The target is a WGR domain-containing protein from Campylobacter.

Target sequence: MSFIILHKTMQNHHIRYYSLELSATLFGEFIVKRTYGNVRFKSFTGQKINSFTNYKEAKQFFETMKNKKIRRGYNLPNHNI

Starting antibody Fv, with VH and VL each numbered sequentially: VH: EVKLLESGPGLVAPSESLSITCTISGFSLTSSSFSWIRQPPGKGLEWLGVIKSDGDTRFNSLFKSRLSITRDNSKSQVFLEMDSLQTDDTAMYYCAKGNLSSLKIYWGQGTSVTVSS VL: EIVMTQSPKFMSTSIGDRVNITCKATQNVRESVTWYQQKPGQSPQALIFLADVRYTGVPARFTGSGSGTDFTLTINNVKSEDLADYFCLQTRDLLVTFGSGTKLEIK

Predicted complex (target, then binder):
């Protein structure tokens, strides 16, 4: 299973987060849930869910989305992850 | 409308084997994954294992040595086999199917299995 | 093994009330928690997956929350049809374990 949370400090000094979680279902299928918002608020701004029949496809999607956000200026808030 | 129906022996003697058939109608098996779940009397649900659309299986480690899950797509059936039953294997046994693209889950009505002398 | 402990085991409530059912995992399961409803004489029906995402057709009065080890199913504006047993389960690492269950009765 994979999980990461990324932050980006915006020009107005607000911090946005972007989390990705790769999970299995009761049926041995895989879901990537992406949740994003502003760290200042309790509620997320948005959420996207993608499903996959095998782990390799789910992991590739997870890594692709993670790397895309890193290229747009998102960073790990914790270096031990 | 997708329907799943479990059919099993009802009563099994200790140390004997259990065979349950899940018959599916209203849906093609070739792209589907199926789980077997049981519920002992007065207890919660226990996951037994899964057979995936490609034929791969995964089993709960507590039961792995005693379980077999197979499928016959031409008969629209999925099978659970369990060996060496004991009284604590008494439970309601369910088959279930998921569809993540529609976010629907289909459960059978269950079949009761009692392990008793 | 990851154990899922639910509380309360039993709850009696009135129509229109708000009910919270909790589930605690012995290890961090992140958001990999699903909530099921089982009405008397029926098979289980899924309500919430990934801690806070409703399955299609589930009324908005059912909400899920939590991450890590502590999870809550909230039922707002309880209706008579909500008489059921409620279970959590976790699916971290392709291993599935269910909680002990909570019986909800309506006064």
């Amino acid at each position: 299973m994979s999980f990461i949370i990324l932050h980006k400090t915006m020009q107005n000094h607000h911090i946005r987060y972007y989390s990705l979680e790769l999970s299995a279902t009761l049926f041995g299928e895989f879901i990537v849930k992406r949740t994003y918002g502003n760290v200042r608020f309790k509620s997320f701004t948005g959420q996207k869910i993608n499903s996959f029949t095998n782990y390799k496809e789910a992991k590739q999607f997870f890594e692709t989305m993670k790397n895309k956000k890193i290229r747009r200026g998102y960073n790990l808030p914790n270096h031990n992850i | 409308e997708v329907k799943l129906l479990e059919s099993g022996p009802g009563l099994v003697a200790p140390s004997e084997s259990l065979s349950i058939t899940c018959t599916i109608s209203g849906f093609s098996l070739t792209s589907s994954s199926f789980s077997w779940i049981r519920q002992p009397p007065g207890k919660g649900l226990e996951w037994l294992g899964v057979i995936k659309s490609d034929g791969d299986t995964r089993f709960n480690s507590l039961f792995k040595s005693r379980l077999s899950i197979t499928r016959d797509n031409s008969k629209s059936q999925v099978f659970l086999e369990m060996d060496s039953l004991q009284t604590d294997d008494t439970a309601m046994y369910y088959c279930a199917k998921g569809n993540l693209s529609s976010l629907k889950i289909y459960w059978g009505q269950g079949t009761s299995v009692t392990v008793s002398s | 093994e990851i154990v899922m402990t639910q509380s309360p085991k039993f709850m009696s409530t009135s129509i229109g009330d708000r009910v919270n059912i909790t589930c605690k995992a012995t290890q961090n399961v992140r958001e990999s928690v699903t909530w099921y409803q089982q009405k008397p004489g029926q098979s289980p029906q899924a309500l919430i997956f990934l801690a806070d995402v409703r399955y299609t057709g589930v009324p908005a009065r059912f909400t899920g929350s939590g991450s890590g080890t502590d999870f809550t199913l909230t039922i707002n504006n309880v209706k008579s049809e909500d008489l059921a047993d409620y279970f959590c389960l976790q699916t971290r690492d392709l291993l599935v374990t269910f909680g002990s269950g909570t019986k909800l009765e309506i006064k």

All structures and outcomes described here are computed predictions, and none has been tested experimentally.

## Candidate 1: VH S33T/G98L

The edits enlarge VH S33 in CDR-H1 and VH G98 in CDR-H3. Neither has assignable contacts, because the starting design cannot be placed reliably on the target. With S33T/G98L applied, predicted binding is reduced. The variant also lacks a dependable pose, so contacts cannot explain the loss, and the starting design is retained.

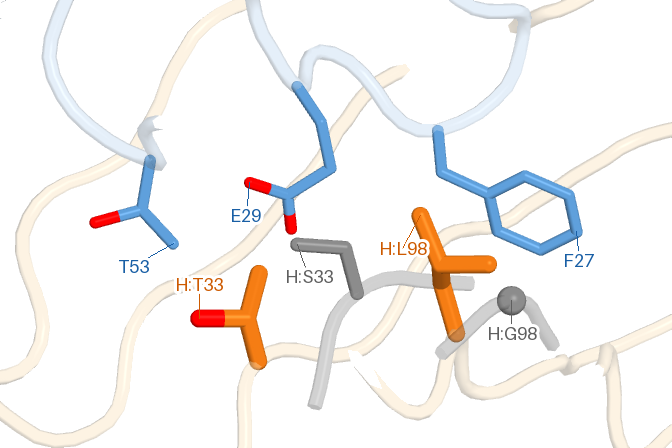
VH S33T/G98L near target F27, E29 and T53, with old side chains in gray, new ones in orange and target residues in blue. In every panel, a dashed line is a polar contact in that particular model; some don't hold up in repeat predictions, and the text doesn't count them.

## Candidate 2: VL R30H/E31T

Two charged neighbours in CDR-L1, likewise without assignable contacts, become histidine and threonine. In predicted binding, the R30H/E31T variant outperforms the starting design, and both edits are kept.

A defined pose now emerges. VL H30 rests against target F3 and E21, while VL T31 hydrogen-bonds to target K33 and, through both backbone and side chain, to target E21. A small hydroxyl plausibly suits this site better than a glutamate that E21 would repel, although this candidate cannot separate the two edits.

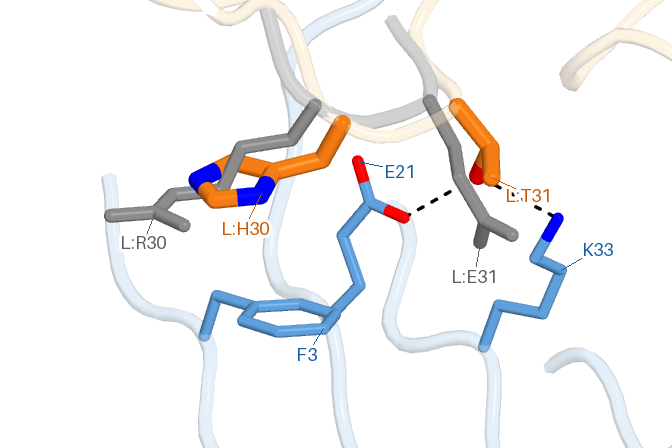
VL R30H/E31T beside target F3, E21 and K33.

## Candidate 3: VL V96A

VL V96, in CDR-L3, lies against target L26. Shortening it to alanine increases the binder's predicted affinity, and the edit is carried forward.

The alanine only grazes L26, but contacts appear elsewhere: VL L89 meets target L26, VH S33 meets target F27, and VL S32 hydrogen-bonds to target S23. The benefit may come from a resettling of the interface in this background more than from alanine itself.

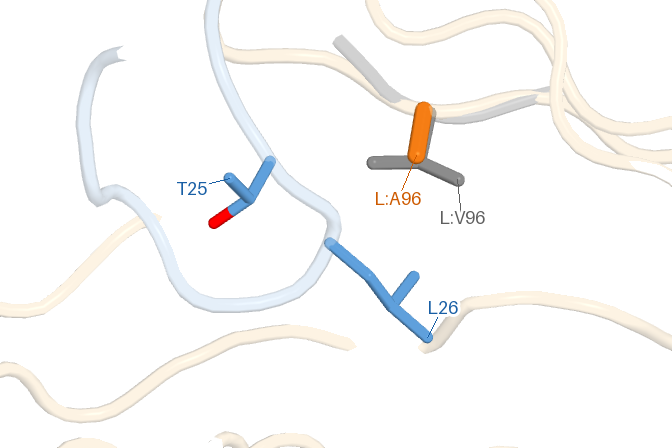
VL V96A beside target T25 and L26.

## Candidate 4: VH V50T/I105E

VH V50 in CDR-H2 and VH I105 in CDR-H3 both contact target F27, and both are made polar. The predicted outcome is a gain of affinity, making this the best design so far.

Both new residues still contact F27, and VH T50 adds a hydrogen bond to the backbone of target L26. VH L100 shifts toward target T25 and I31, losing a backbone hydrogen bond to target S51. Threonine offers a hydroxyl within valine's shape, an attractive explanation, but the credit belongs to the pair.

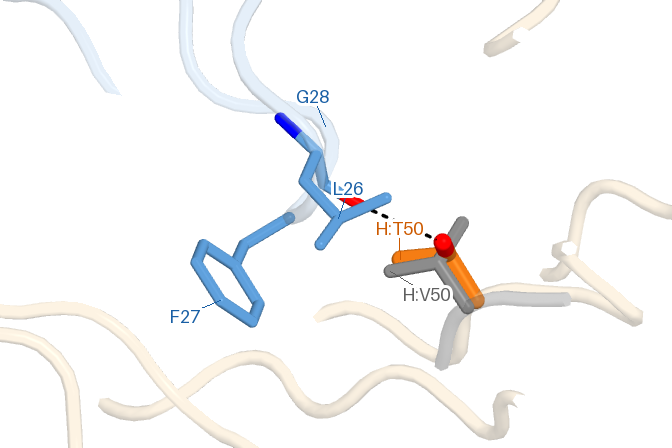
VH V50T beside target L26, F27 and G28.

## Candidate 5: VH L100Y/E105S

In CDR-H3, VH L100 touches target T25, I31 and S51, and VH E105 touches target F27. With L100Y/E105S, the binder is expected to bind much less avidly, and the pair is discarded.

The tyrosine lies across target E29, I31, I49 and S51, while the serine scarcely reaches F27. VL D52 gains a salt bridge to target K33, but the backbone pairing of VL T91 with target A24 disappears, as does the contact of VL F98 with target L26. Added bulk at one position, lost packing at the other, or both may unseat the binder.

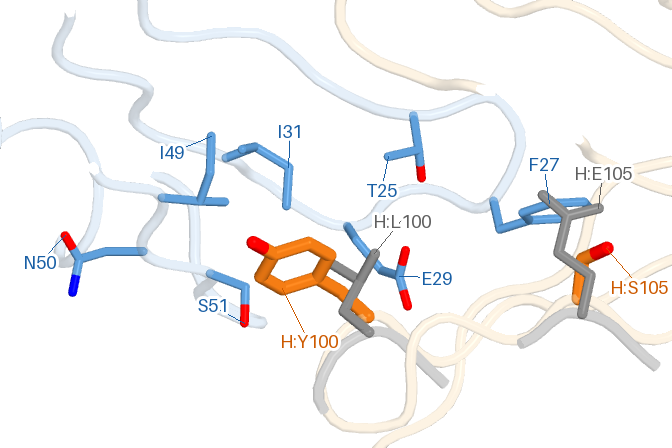
VH L100Y/E105S among target T25, F27, E29, I31, I49, N50 and S51.

## Candidate 6: VH S35L/L100R

VH S35, in CDR-H1, hydrogen-bonds to the backbone of target L26 and touches target F27. It is replaced along with VH L100, the contact for target T25, I31 and S51. With S35L/L100R applied, predicted binding is greatly reduced, and neither edit is kept.

VH L35 touches L26 and F27 but has no hydroxyl for the hydrogen bond. VH R100 turns to target E29 and T53, leaving I31. Losing either the polar anchor or the hydrophobic contact could account for the result.

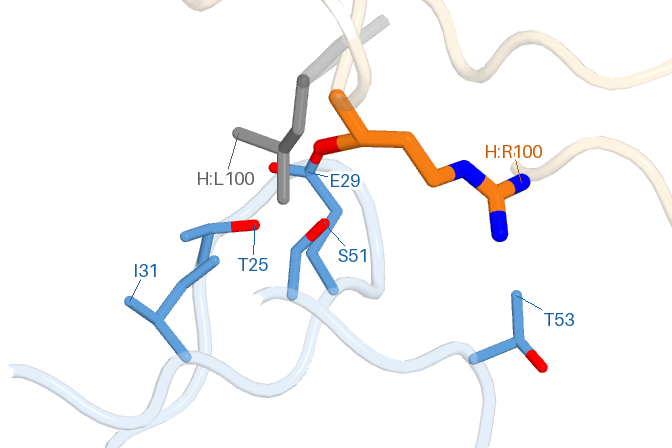
VH L100R among target T25, E29, I31, S51 and T53.

## Candidate 7: VL A96V

VL A96, in marginal contact with target L26, returns to valine. The A96V variant's predicted binding outperforms that of the best design so far, and valine is carried forward.

The valine only brushes target T25 and L26, and VH L100 loses its contact with T25, so the contacts do not explain the gain. The opposite edit helped before VH V50T/I105E was introduced, which suggests that the preference between these small residues depends on their surroundings.

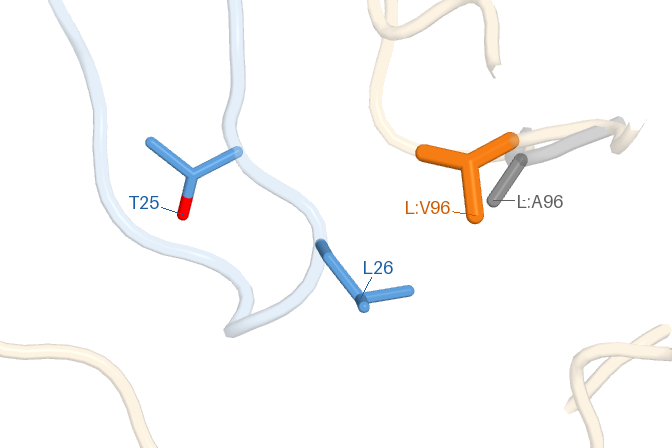
VL A96V beside target T25 and L26.

## Candidate 8: VH S33F

VH S33 makes only slight contact with target F27. Replacing it with phenylalanine leaves predicted affinity essentially unaltered, and serine stays.

The ring spreads over target F27, G28, E29 and T53, but VH K52 loses its hydrogen bonds to the backbone of G28 and T53. The new packing probably just offsets the lost polar contacts.

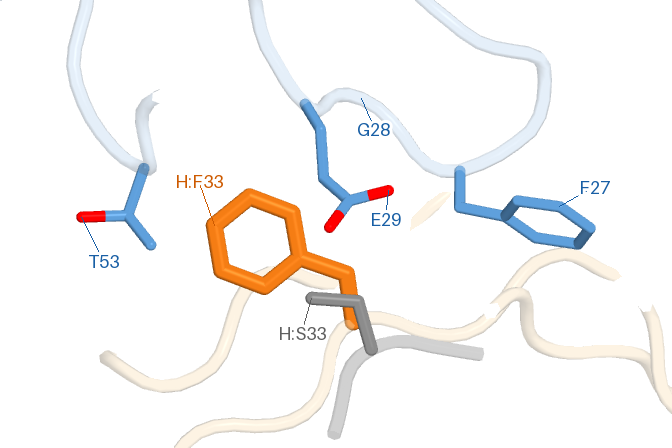
VH S33F beside target F27, G28, E29 and T53.

## Candidate 9: VL L89M/R92L

In CDR-L3, VL L89 sits against target L26, and VL R92 skims target M1, L22, S23 and A24. The predicted outcome of L89M/R92L is a large loss of affinity, so the pair is rejected.

The methionine still contacts L26, whereas the new leucine only grazes M1. VL T91 again loses its backbone pairing with target A24, and VL F98 leaves L26. Either edit may disturb how this loop sits against the target strand.

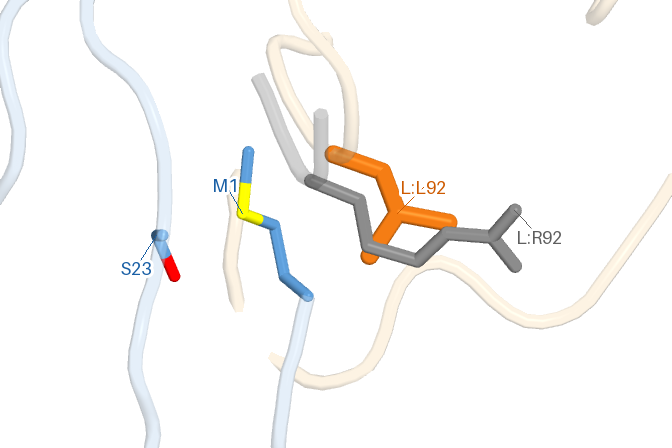
VL R92L beside target M1 and S23.

## Candidate 10: VH G98L

VH G98, which hardly reaches target F27, becomes leucine, this time alone. With G98L, the binder may well bind about as before, according to the prediction, and glycine is retained.

The leucine contacts target T25, F27 and E29, and VH S33 gains a hydrogen bond to E29. However, VH L100 and VL F49 both withdraw from target I31, so contact appears to be redistributed without net benefit.

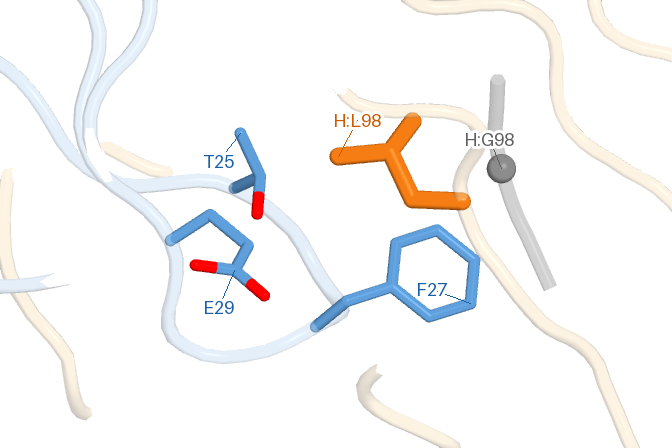
VH G98L beside target T25, F27 and E29.

## Candidate 11: VL T31E

VL T31, hydrogen-bonded to target E21 and K33, reverts to glutamate. With T31E applied, predicted binding is sharply reduced, and threonine stays.

The binder no longer adopts a reliable pose. This single edit shows that position 31 matters in its own right. Glutamate could in principle pair with K33, but it presumably brings negative charge too near E21 while removing the hydroxyl that bonded to it.

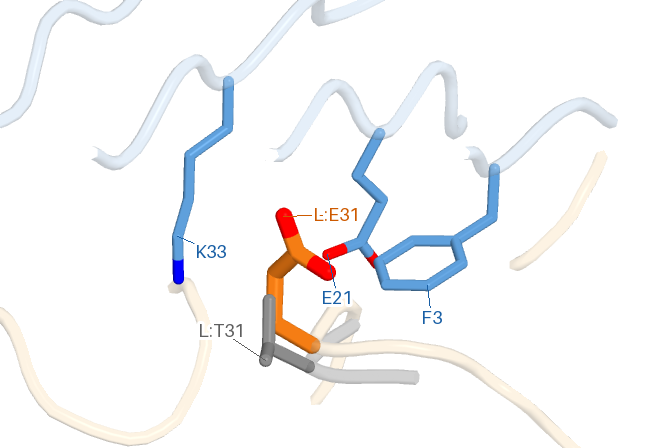
VL T31E, laid onto the earlier design's pose, beside target F3, E21 and K33.

## Candidate 12: VH T50M with VL V96W

VH T50 hydrogen-bonds to the backbone of target L26 and contacts target F27, while VL V96 lightly touches target T25 and L26. In predicted binding, the T50M/V96W variant falls far short of the best design so far and is set aside.

The methionine meets target F27 and G28 without the hydrogen bond, and the tryptophan presses against T25 and L26. The hydrogen bonds of VH K52 to target G28, VL S32 to target S23 and VL T91 to target A24 are also lost. Crowding around L26 is a likely cause, though neither edit is isolated.

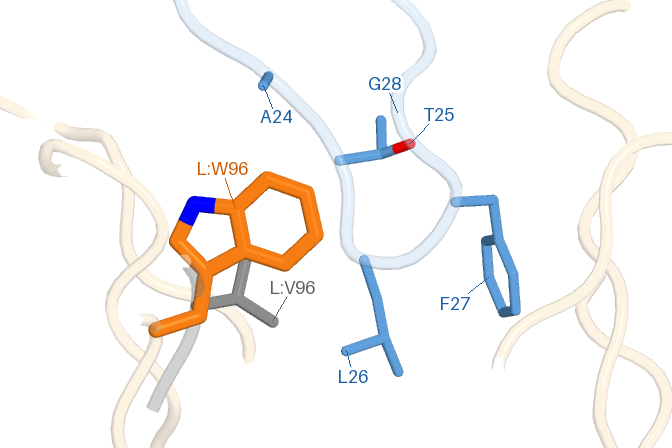
VL V96W beside target A24, T25, L26, F27 and G28.

## Candidate 13: VH G98P

VH G98, at the fringe of target F27, is replaced by a rigid proline. The change does not appreciably alter predicted affinity and is not adopted.

Proline rests on F27, while VH L100 loses target I31. As with leucine, filling this position seems to trade one contact for another.

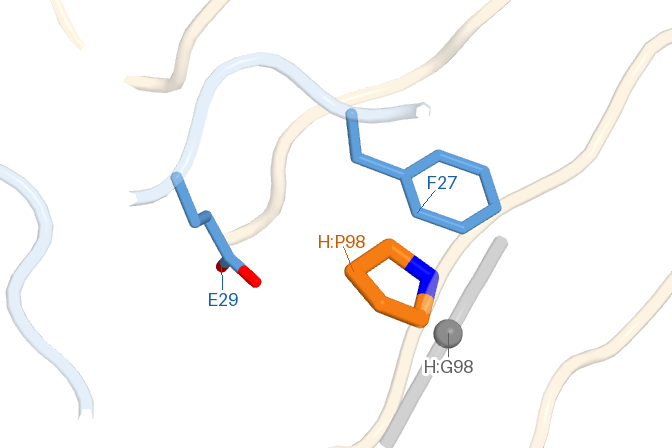
VH G98P beside target F27 and E29.

## Candidate 14: VL D52E

VL D52, in CDR-L2, makes glancing contact with target K33, F44 and Q47. The predicted outcome of lengthening it to glutamate is little change in affinity, and aspartate remains.

The longer side chain hydrogen-bonds to Q47. Such a bond at the interface edge probably competes with water and so adds little.

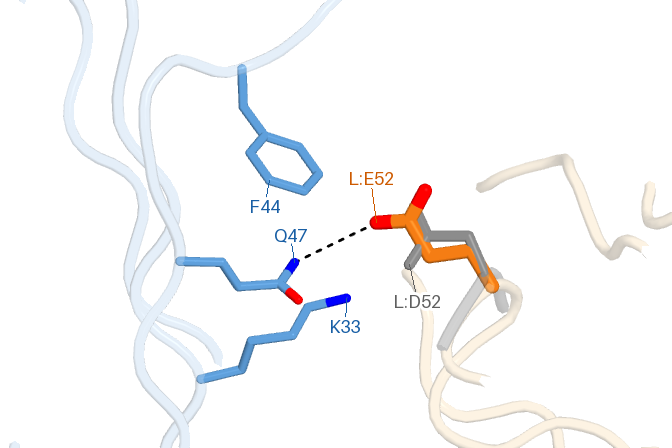
VL D52E beside target K33, F44 and Q47.

## Candidate 15: VL H30E

VL H30 lies against target F3 and E21. With H30E, the binder is expected to bind far less avidly, so histidine is kept.

The glutamate touches the same residues but places its carboxylate close to that of E21. Repulsion is the likely cause, as at VL position 31, perhaps compounded by the loss of a ring against F3.

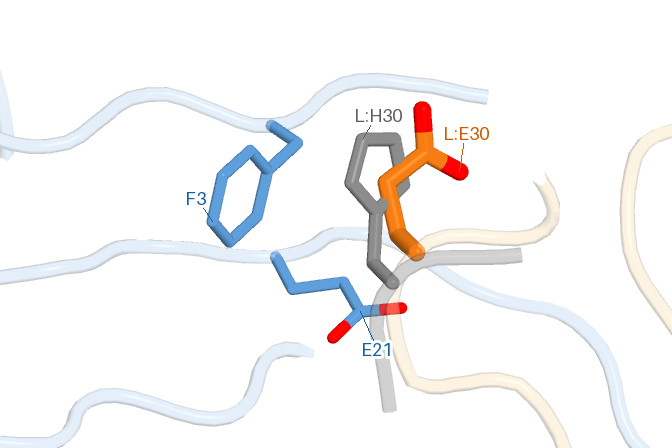
VL H30E beside target F3 and E21.

## Candidate 16: VL L50I

VL L50, in CDR-L2, contacts target K33 and I49 and hydrogen-bonds to K33 through its backbone. With L50I applied, predicted binding is roughly maintained, and leucine stays.

Isoleucine preserves these interactions and also touches target I31. The site appears to accept either isomer, and the backbone bond requires neither in particular.

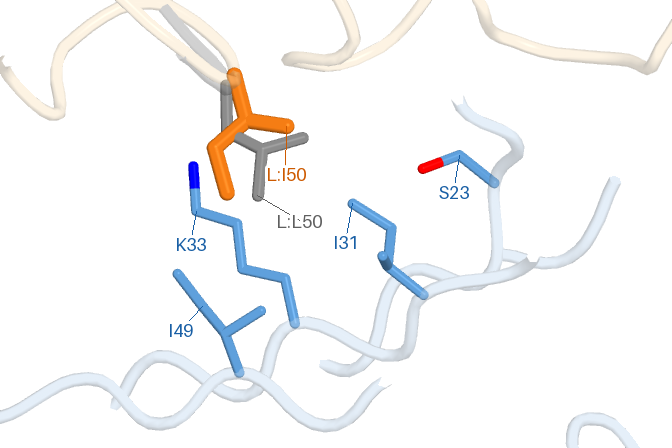
VL L50I beside target S23, I31, K33 and I49.

## The final design and what the target favors

The best design overall is candidate 7, which carries VH V50T/I105E and VL R30H/E31T. It has a confidently modelled interface and is predicted to bind far better than the starting design.

Final sequence: VH: EVKLLESGPGLVAPSESLSITCTISGFSLTSSSFSWIRQPPGKGLEWLGTIKSDGDTRFNSLFKSRLSITRDNSKSQVFLEMDSLQTDDTAMYYCAKGNLSSLKEYWGQGTSVTVSS VL: EIVMTQSPKFMSTSIGDRVNITCKATQNVHTSVTWYQQKPGQSPQALIFLADVRYTGVPARFTGSGSGTDFTLTINNVKSEDLADYFCLQTRDLLVTFGSGTKLEIK

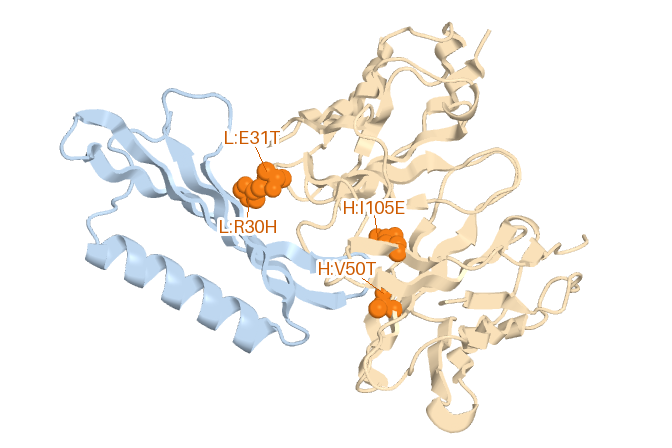
The final complex, with the target in pale blue, the binder in pale orange and side chains that differ from the start as orange spheres.

The predictions favor a binder that encloses the target loop at L26 and F27. L26 is held by hydrophobic VH W47 and W107 and VL L89 and F98, and F27 by VH S35, T50, A96 and E105. Small hydroxyl side chains at VH 35 and 50 also bond to the L26 backbone, and VL 96 appears best kept small.

Around target E21, the predictions favor histidine at VL 30 and small polar residues at VL 31 and 32. Glutamate at either 30 or 31 is the clearest thing to avoid. The backbone pairing of VL T91 with target A24 seems worth preserving, since several of the weakest candidates lose it. Aliphatic residues at VH 100 and VL 50 suit the strand surface around target I31 and I49, and both paired edits that replace VH L100 fare poorly.

Extra packing at VH 33 or 98 and a longer acid at VL 52 bring no predicted gain. Above all, the predictions favor keeping negative charge away from E21 and avoiding bulk that displaces the hydrogen bonds around A24 and L26.